The target is a zinc-binding protein.

Target sequence: MDIQVAKVGVVSCSGEEIPEGTLCRLACRRVLDERPGETVTICLPLFIAGGEEERTFASNYPTITVDGCDKLCAAKATEMLSGKPSKSLSIPEILQKHGLTPPVKLRHFGPEEEAAVKAVAAEIARAVDEVLEEE

Starting nanobody (VHH), numbered sequentially along the chain: QVQLVESGGGLVQAGGSLRLSCGASGTDGTIRAMGWYRQASGKQRELVASIRSYLGIKYADSVKGRFTISRDNAKNTVYLQMNSLKPEDTAVYYCKALIREYSVAIFYWGQGTQVTVSS

Here is the predicted structure of the unmutated complex.
Amino acid sequence: MDIQVAKVGVVSCSGEEIPEGTLCRLACRRVLDERPGETVTICLPLFIAGGEEERTFASNYPTITVDGCDKLCAAKATEMLSGKPSKSLSIPEILQKHGLTPPVKLRHFGPEEEAAVKAVAAEIARAVDEVLEEE
Amino acid sequence: QVQLVESGGGLVQAGGSLRLSCGASGTDGTIRAMGWYRQASGKQRELVASIRSYLGIKYADSVKGRFTISRDNAKNTVYLQMNSLKPEDTAVYYCKALIREYSVAIFYWGQGTQVTVSS
Repeated sequence: MDIQVAKVGVVSCSGEEIPEGTLCRLACRRVLDERPGETVTICLPLFIAGGEEERTFASNYPTITVDGCDKLCAAKATEMLSGKPSKSLSIPEILQKHGLTPPVKLRHFGPEEEAAVKAVAAEIARAVDEVLEEE
Repeated sequence: QVQLVESGGGLVQAGGSLRLSCGASGTDGTIRAMGWYRQASGKQRELVASIRSYLGIKYADSVKGRFTISRDNAKNTVYLQMNSLKPEDTAVYYCKALIREYSVAIFYWGQGTQVTVSS
């Protein structure tokens, strides 16, 4: 009997200077914590600082990238240095889809930001489910 | 222990029909997807049809209109009705399931069943 553990890569942008970056990192962390057997991540700079083993991340795992702004750091770095993402999610697009305004607080989120974190995390989790089913 | 058991393969003349079955046993997990892949001699394994909880039913272009996938959730069984069979459908057909057991998602494969379509 052949078996294969299925895992999906979830790679977040590193933004700390806009609220959408904080939202991106918190929502990705929530999915990683809630789905530890189905998800895995890598530090975005490790595509540069690491070796070939680290740069094969997107070859080993179908990968979702999540970006807080139109610079698309996670999507571009993953594609350039590892492999093409299976899905690339944008915080502004997710917020618009759910009728939510971008957070105003930079890094110190509280209860007021929870709806946005939940909405983004739900979209990432849906993408995880879809990527698993595409395989 | 999870097991996927295929049945229904065999030899059939072109234009004929076969119905494949695949039952999943030995799991309390959630079956997220079930489907059929095939591998002809000397070729790569390819998707034929799948039923997926979020993405729905998908068919390979080469079998659309001729093959129908269905699932009996009560029996954890997937079926592939293959009509208007052609010699190029000759392959080993494998059942595949995506099952979430506790916190882990796992792909399982069956042992395969031979389908041979004579010209």

All structures and effects described here are computed predictions, and none has been checked by experiment.

The first variant, L55N with R100H, underperforms the starting design in silico. In the starting binder, Leu55 of CDR2 lies against the target's Glu130, Glu133 and Glu134, while Arg100 of CDR3 forms a salt bridge with target Glu38. Asparagine offers less nonpolar surface, and histidine is shorter than arginine and mostly uncharged. Either loss could matter, but the variant cannot be placed reliably on the target. The starting design remains the template, the best design so far, on which the next variant is built.

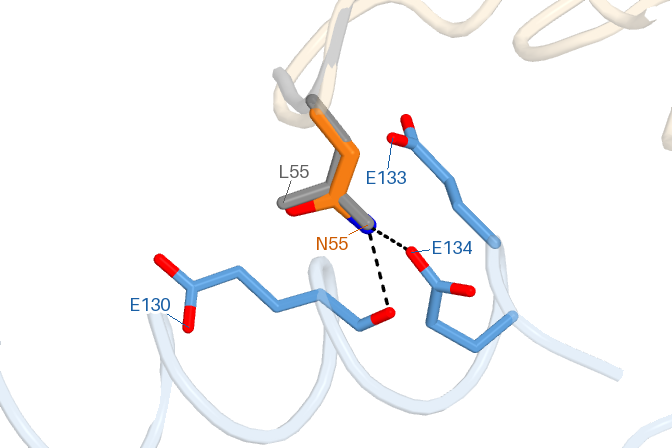
L55N beside target Glu130, Glu133 and Glu134, with the old side chain in gray, the new one in orange and the target's residues in blue. Dashes in these pictures mark polar contacts in a single prediction; the text follows the consensus of the predictions, so the two can differ.

Pairing R100H with A105F is predicted to impair binding. The binder's Ala105 makes a backbone hydrogen bond with target Ala6 and sits against target Glu38. A phenyl ring may be too bulky where the chains run so close, though without a dependable pose its effect cannot be separated from the loss of arginine.

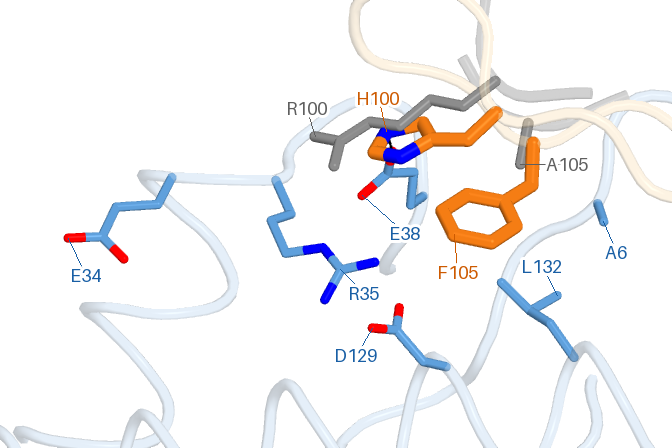
A105F and R100H near target Ala6, Arg35, Glu38, Asp129 and Leu132.

With R52K and A105G, the binder underperforms by a wide margin in silico. Its Arg52 rests on target Glu133 in the template, and lysine keeps the charge but not the flat guanidinium group. Glycine removes the methyl group that meets target Glu38 and may loosen the backbone paired with target Ala6. No reliable complex emerges to support either explanation.

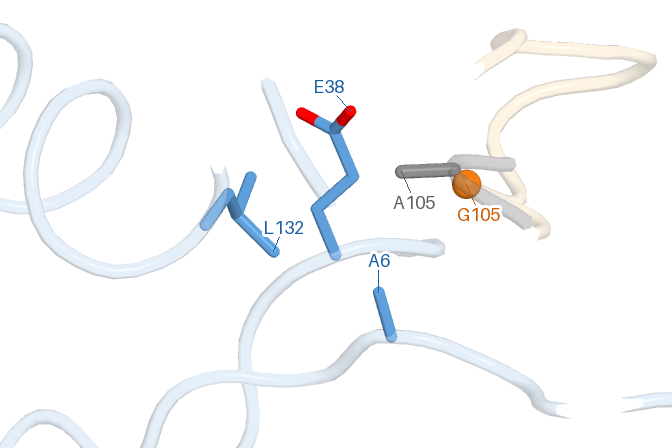
A105G with target Ala6, Glu38 and Leu132.

Y54R and V104L together are predicted to improve binding greatly. The binder's Tyr54 hydrogen-bonds to target Asp129; Arg54 makes a salt bridge there instead, lies along target Arg126 and Glu130, and keeps the backbone hydrogen bond to target Glu133. A positive side chain plausibly suits this acidic helix, despite the like charge of Arg126. Binder Leu104 settles against target Gly37, which valine only grazed. Elsewhere, binder Ala105 gains contact with target Leu132, and binder Arg32 loses its salt bridge to Glu133. The credit cannot be divided between the mutations, and both enter the template.

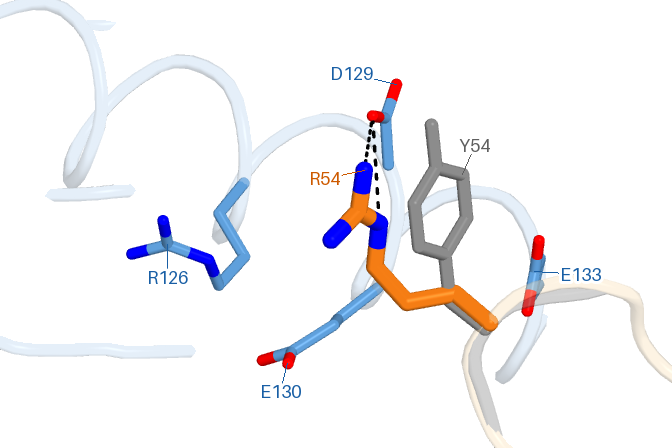
Y54R beside target Arg126, Asp129, Glu130 and Glu133.

The variant carrying K96N and L104W strongly underperforms the new template in silico. Binder Lys96 donates a hydrogen bond to the backbone of Glu135, the target's last residue, whereas the shorter, neutral asparagine makes no lasting contact. Binder Trp104 still meets target Gly37 and adds target Val5, so more contact is no guarantee of a better design. The lost lysine is a plausible cause, although the bulky indole may have its own cost.

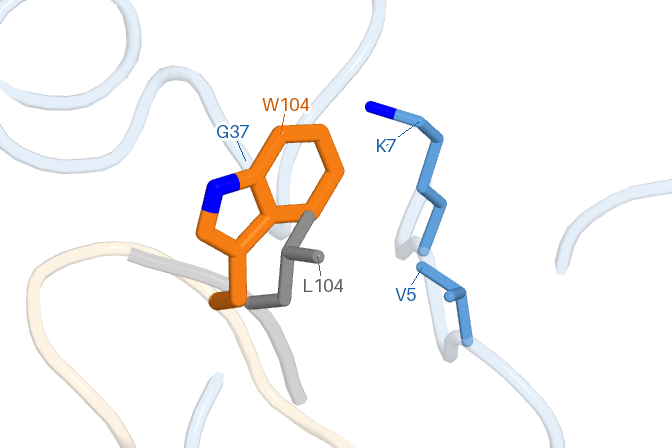
L104W near target Val5, Lys7 and Gly37.

Combining I106T with Y108R is predicted to impair binding. The binder's Tyr108 covers Met1 and Ile3 at the target's N-terminus, and arginine retains only Ile3. Binder Thr106 engages target Ile3 and Gln4 more closely than isoleucine did, but binder Trp109 and Ala105 lose their packing against target Asp2 and Leu132, respectively. An aromatic ring probably suits the nonpolar N-terminal side chains better than a charged group does.

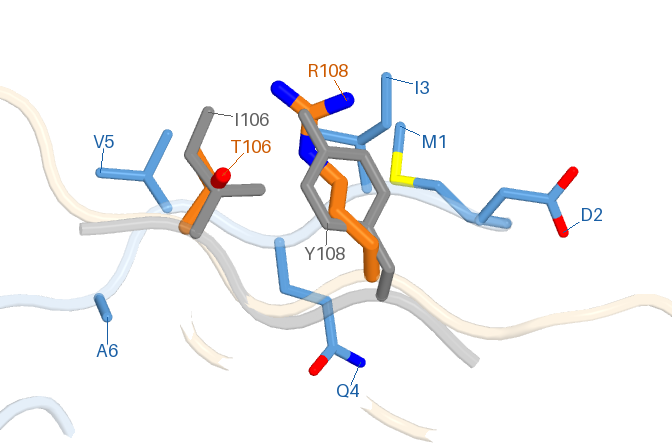
I106T and Y108R along the target from Met1 to Ala6.

A variant with R32M and F107I outperforms the template in silico. In CDR1, Arg32 forms salt bridges with target Glu38 and Asp129 but sits near the positive target Arg35. Methionine gives up both the attraction and the repulsion, and fits against target Asp129 and Leu132. Binder Ile107 keeps the backbone hydrogen bond to target Gln4 and the packing against target Gln4 and Ala6, though it no longer reaches target Glu135. The binder's Tyr37 also loses its hydrogen bond to Glu135. A better nonpolar fit may outweigh these losses, and both mutations are carried forward.

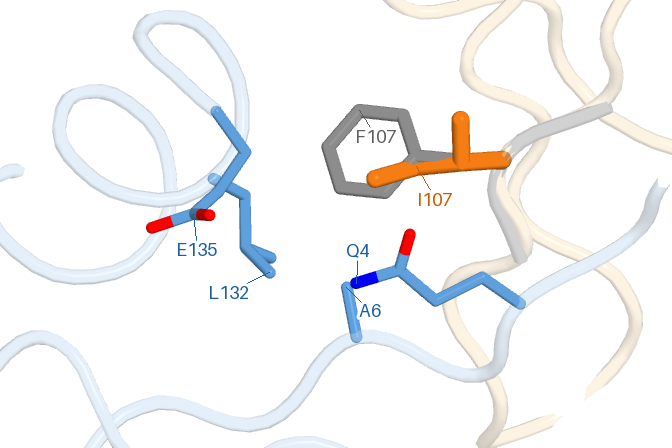
F107I with target Gln4, Ala6, Leu132 and Glu135.

S103T plus I107G is predicted to impair binding severely. Binder Thr103 keeps a backbone hydrogen bond with target Glu38, adds another with target Gly37 and touches target Pro36. Binder Gly107 still pairs with the backbone of target Gln4, but has no side chain to lay over Gln4 and neighbouring Ala6. Lost packing and a more flexible strand are the likelier explanation, although threonine may contribute.

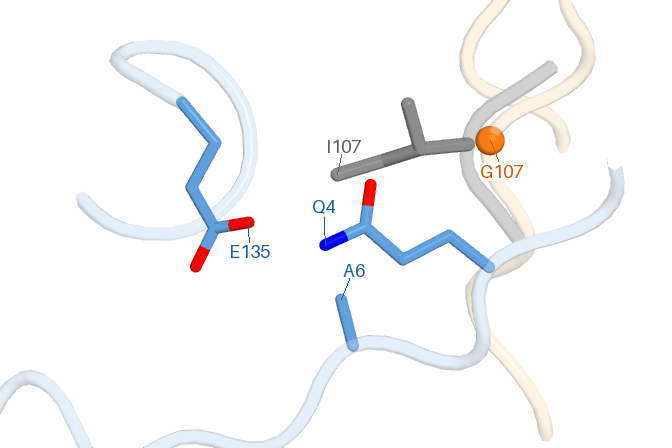
I107G near target Gln4, Ala6 and Glu135.

When R100F is combined with A105N, the design underperforms heavily in silico. In the template, binder Arg100 bridges the carboxylates of target Glu38 and Asp129, and binder Ala105 nestles against target Glu38 and Leu132. Phenylalanine cannot form salt bridges, and asparagine brings a larger, polar group to what seems a snug site. The variant has no trustworthy pose, so this reading rests on the old contacts.

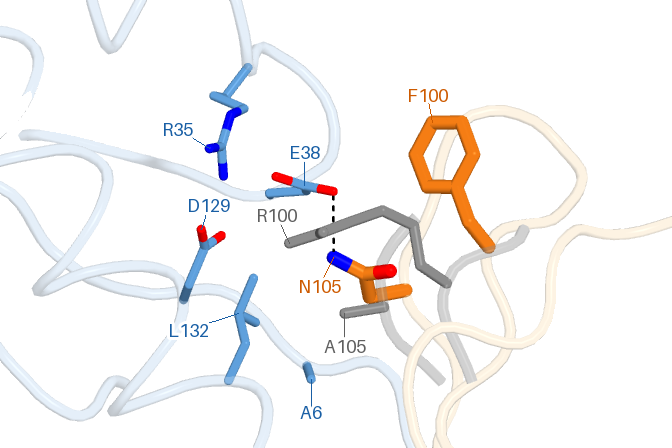
A105N and R100F among target Ala6, Arg35, Glu38, Asp129 and Leu132.

Introducing L98H and L104H is predicted to impair binding sharply. Binder Leu98 lies against target Leu132 and Glu133, and binder Leu104 against target Gly37. A polar imidazole is probably a poor substitute for leucine at one or both sites, but the modelled complex is too uncertain to show where the histidines go.

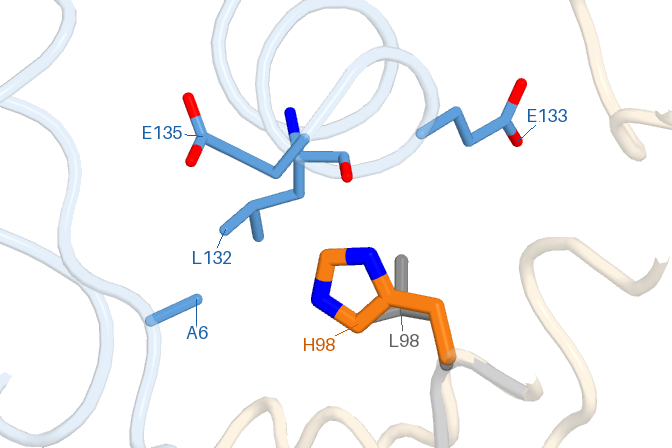
L98H beside target Ala6, Leu132, Glu133 and Glu135.

The CDR3 mutations Y102E and S103G give a variant that outperforms the template in silico. Neither tyrosine nor glutamate at binder position 102 holds a steady contact with the target. Binder Ser103 has a backbone hydrogen bond with target Glu38, whereas glycine only brushes target Gly37 and Glu38. The contacts do not explain the gain, though glycine might let the loop turn with less strain. Both mutations join the template.

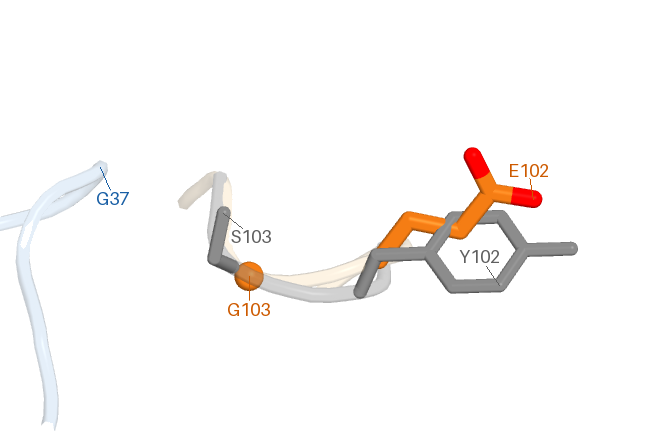
S103G and Y102E shown with target Gly37.

L55V together with R100Q is predicted to impair binding. Binder Val55 keeps the contact with target Glu130 and the backbone hydrogen bond to target Glu133, but falls short of target Glu134. Binder Gln100 hydrogen-bonds to target Glu38, replacing arginine's salt bridges to that residue and target Asp129, and binder Ala105 loses its contact with Glu38. A neutral donor appears to be only a partial substitute for the charge, though the shorter valine may share the blame.

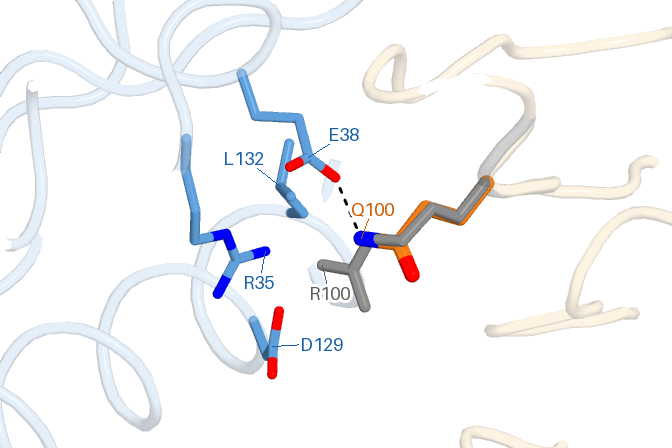
R100Q near target Arg35, Glu38, Asp129 and Leu132.

In silico, the variant with R52S and L98D greatly underperforms the template. Binder Arg52 and Leu98 both contact target Glu133 before the change, and the leucine also meets target Leu132. Serine removes reach and positive charge, while aspartate would put a negative charge beside a hydrophobic residue on an acidic helix. Both look unfavorable, but no convincing bound arrangement is found to confirm it.

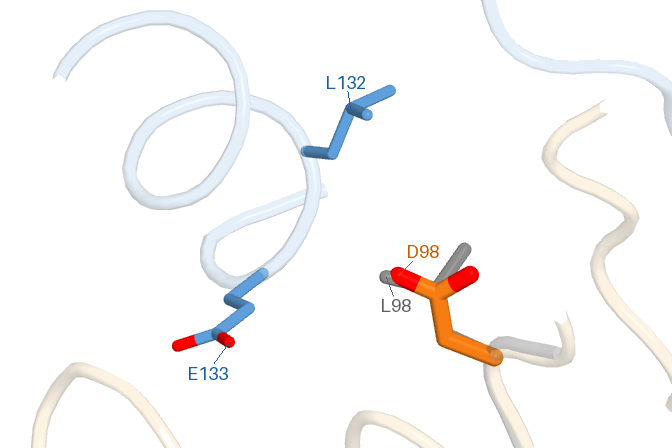
L98D with target Leu132 and Glu133, the variant superimposed on the template's pose.

R100A accompanied by G103H is predicted to impair binding substantially. Binder Ala100 hardly reaches target Glu38, and the salt bridges to Glu38 and target Asp129 disappear. Binder His103 gains a backbone hydrogen bond with target Gly37. Every replacement of Arg100 so far belongs to an underperforming variant, which points to the arginine, although losing the flexible glycine could add to the cost.

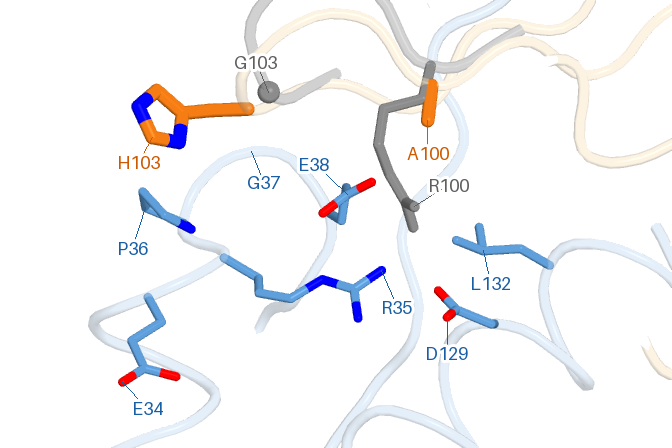
R100A and G103H with target Glu34 through Glu38, Asp129 and Leu132.

With R52Q and L104I, the design underperforms in silico. Binder Gln52 stays against target Glu133 and adds a hydrogen bond to its backbone, but lacks arginine's charge. Binder Ile104 contacts target Val5 in place of Gly37, and binder Ala105 loses its packing against target Glu38. Weaker attraction to the acidic helix or a shift caused by the β-branched isoleucine could be responsible. Neither mutation is kept.

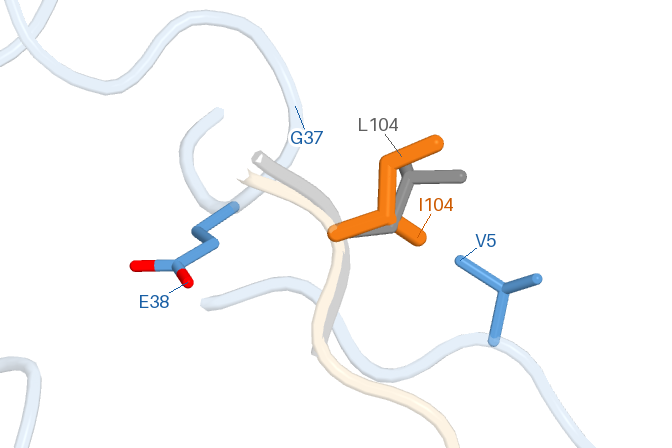
L104I beside target Val5, Gly37 and Glu38.

The best design overall carries R32M, Y54R, Y102E, S103G, V104L and F107I. It far outperforms the starting nanobody in silico, and its interface is predicted with confidence.

Final sequence: QVQLVESGGGLVQAGGSLRLSCGASGTDGTIMAMGWYRQASGKQRELVASIRSRLGIKYADSVKGRFTISRDNAKNTVYLQMNSLKPEDTAVYYCKALIREEGLAIIYWGQGTQVTVSS

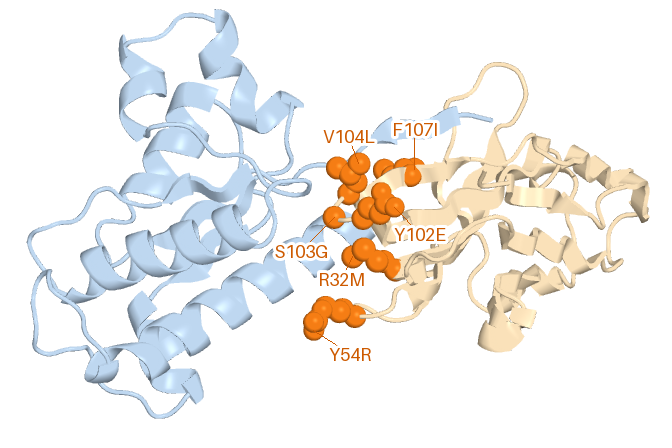
The whole final complex, with the target in pale blue, the binder in pale orange and the side chains that differ from the start as orange spheres.

The predictions favor a binder that pairs with the target's N-terminal strand and brings positive charge to its acidic C-terminal helix. Because the mutations came in pairs, the preferences of single positions are inferences. Along the strand, binder residues 105, 107 and 109 make backbone hydrogen bonds with target Ala6, Gln4 and Asp2. The favored binder side chains here are a small alanine at 105, a hydrophobic residue such as isoleucine at 107 and an aromatic one at 108, preceded by Glu102, Gly103 and Leu104.

On the acidic surface, the models favor long, positive binder side chains: Arg54 at target Asp129, Arg100 between target Glu38 and Asp129, Arg52 beside target Glu133, and Lys96 at the target's C-terminus. The binder's Met32 and Leu98 supply nonpolar cover for target Leu132, and its Leu55 lies along the end of the helix. The changes to avoid, by these predictions, are removing those positive charges, putting polar or acidic residues at binder position 98, replacing Ala105 or Leu104, and stripping position 107 down to glycine.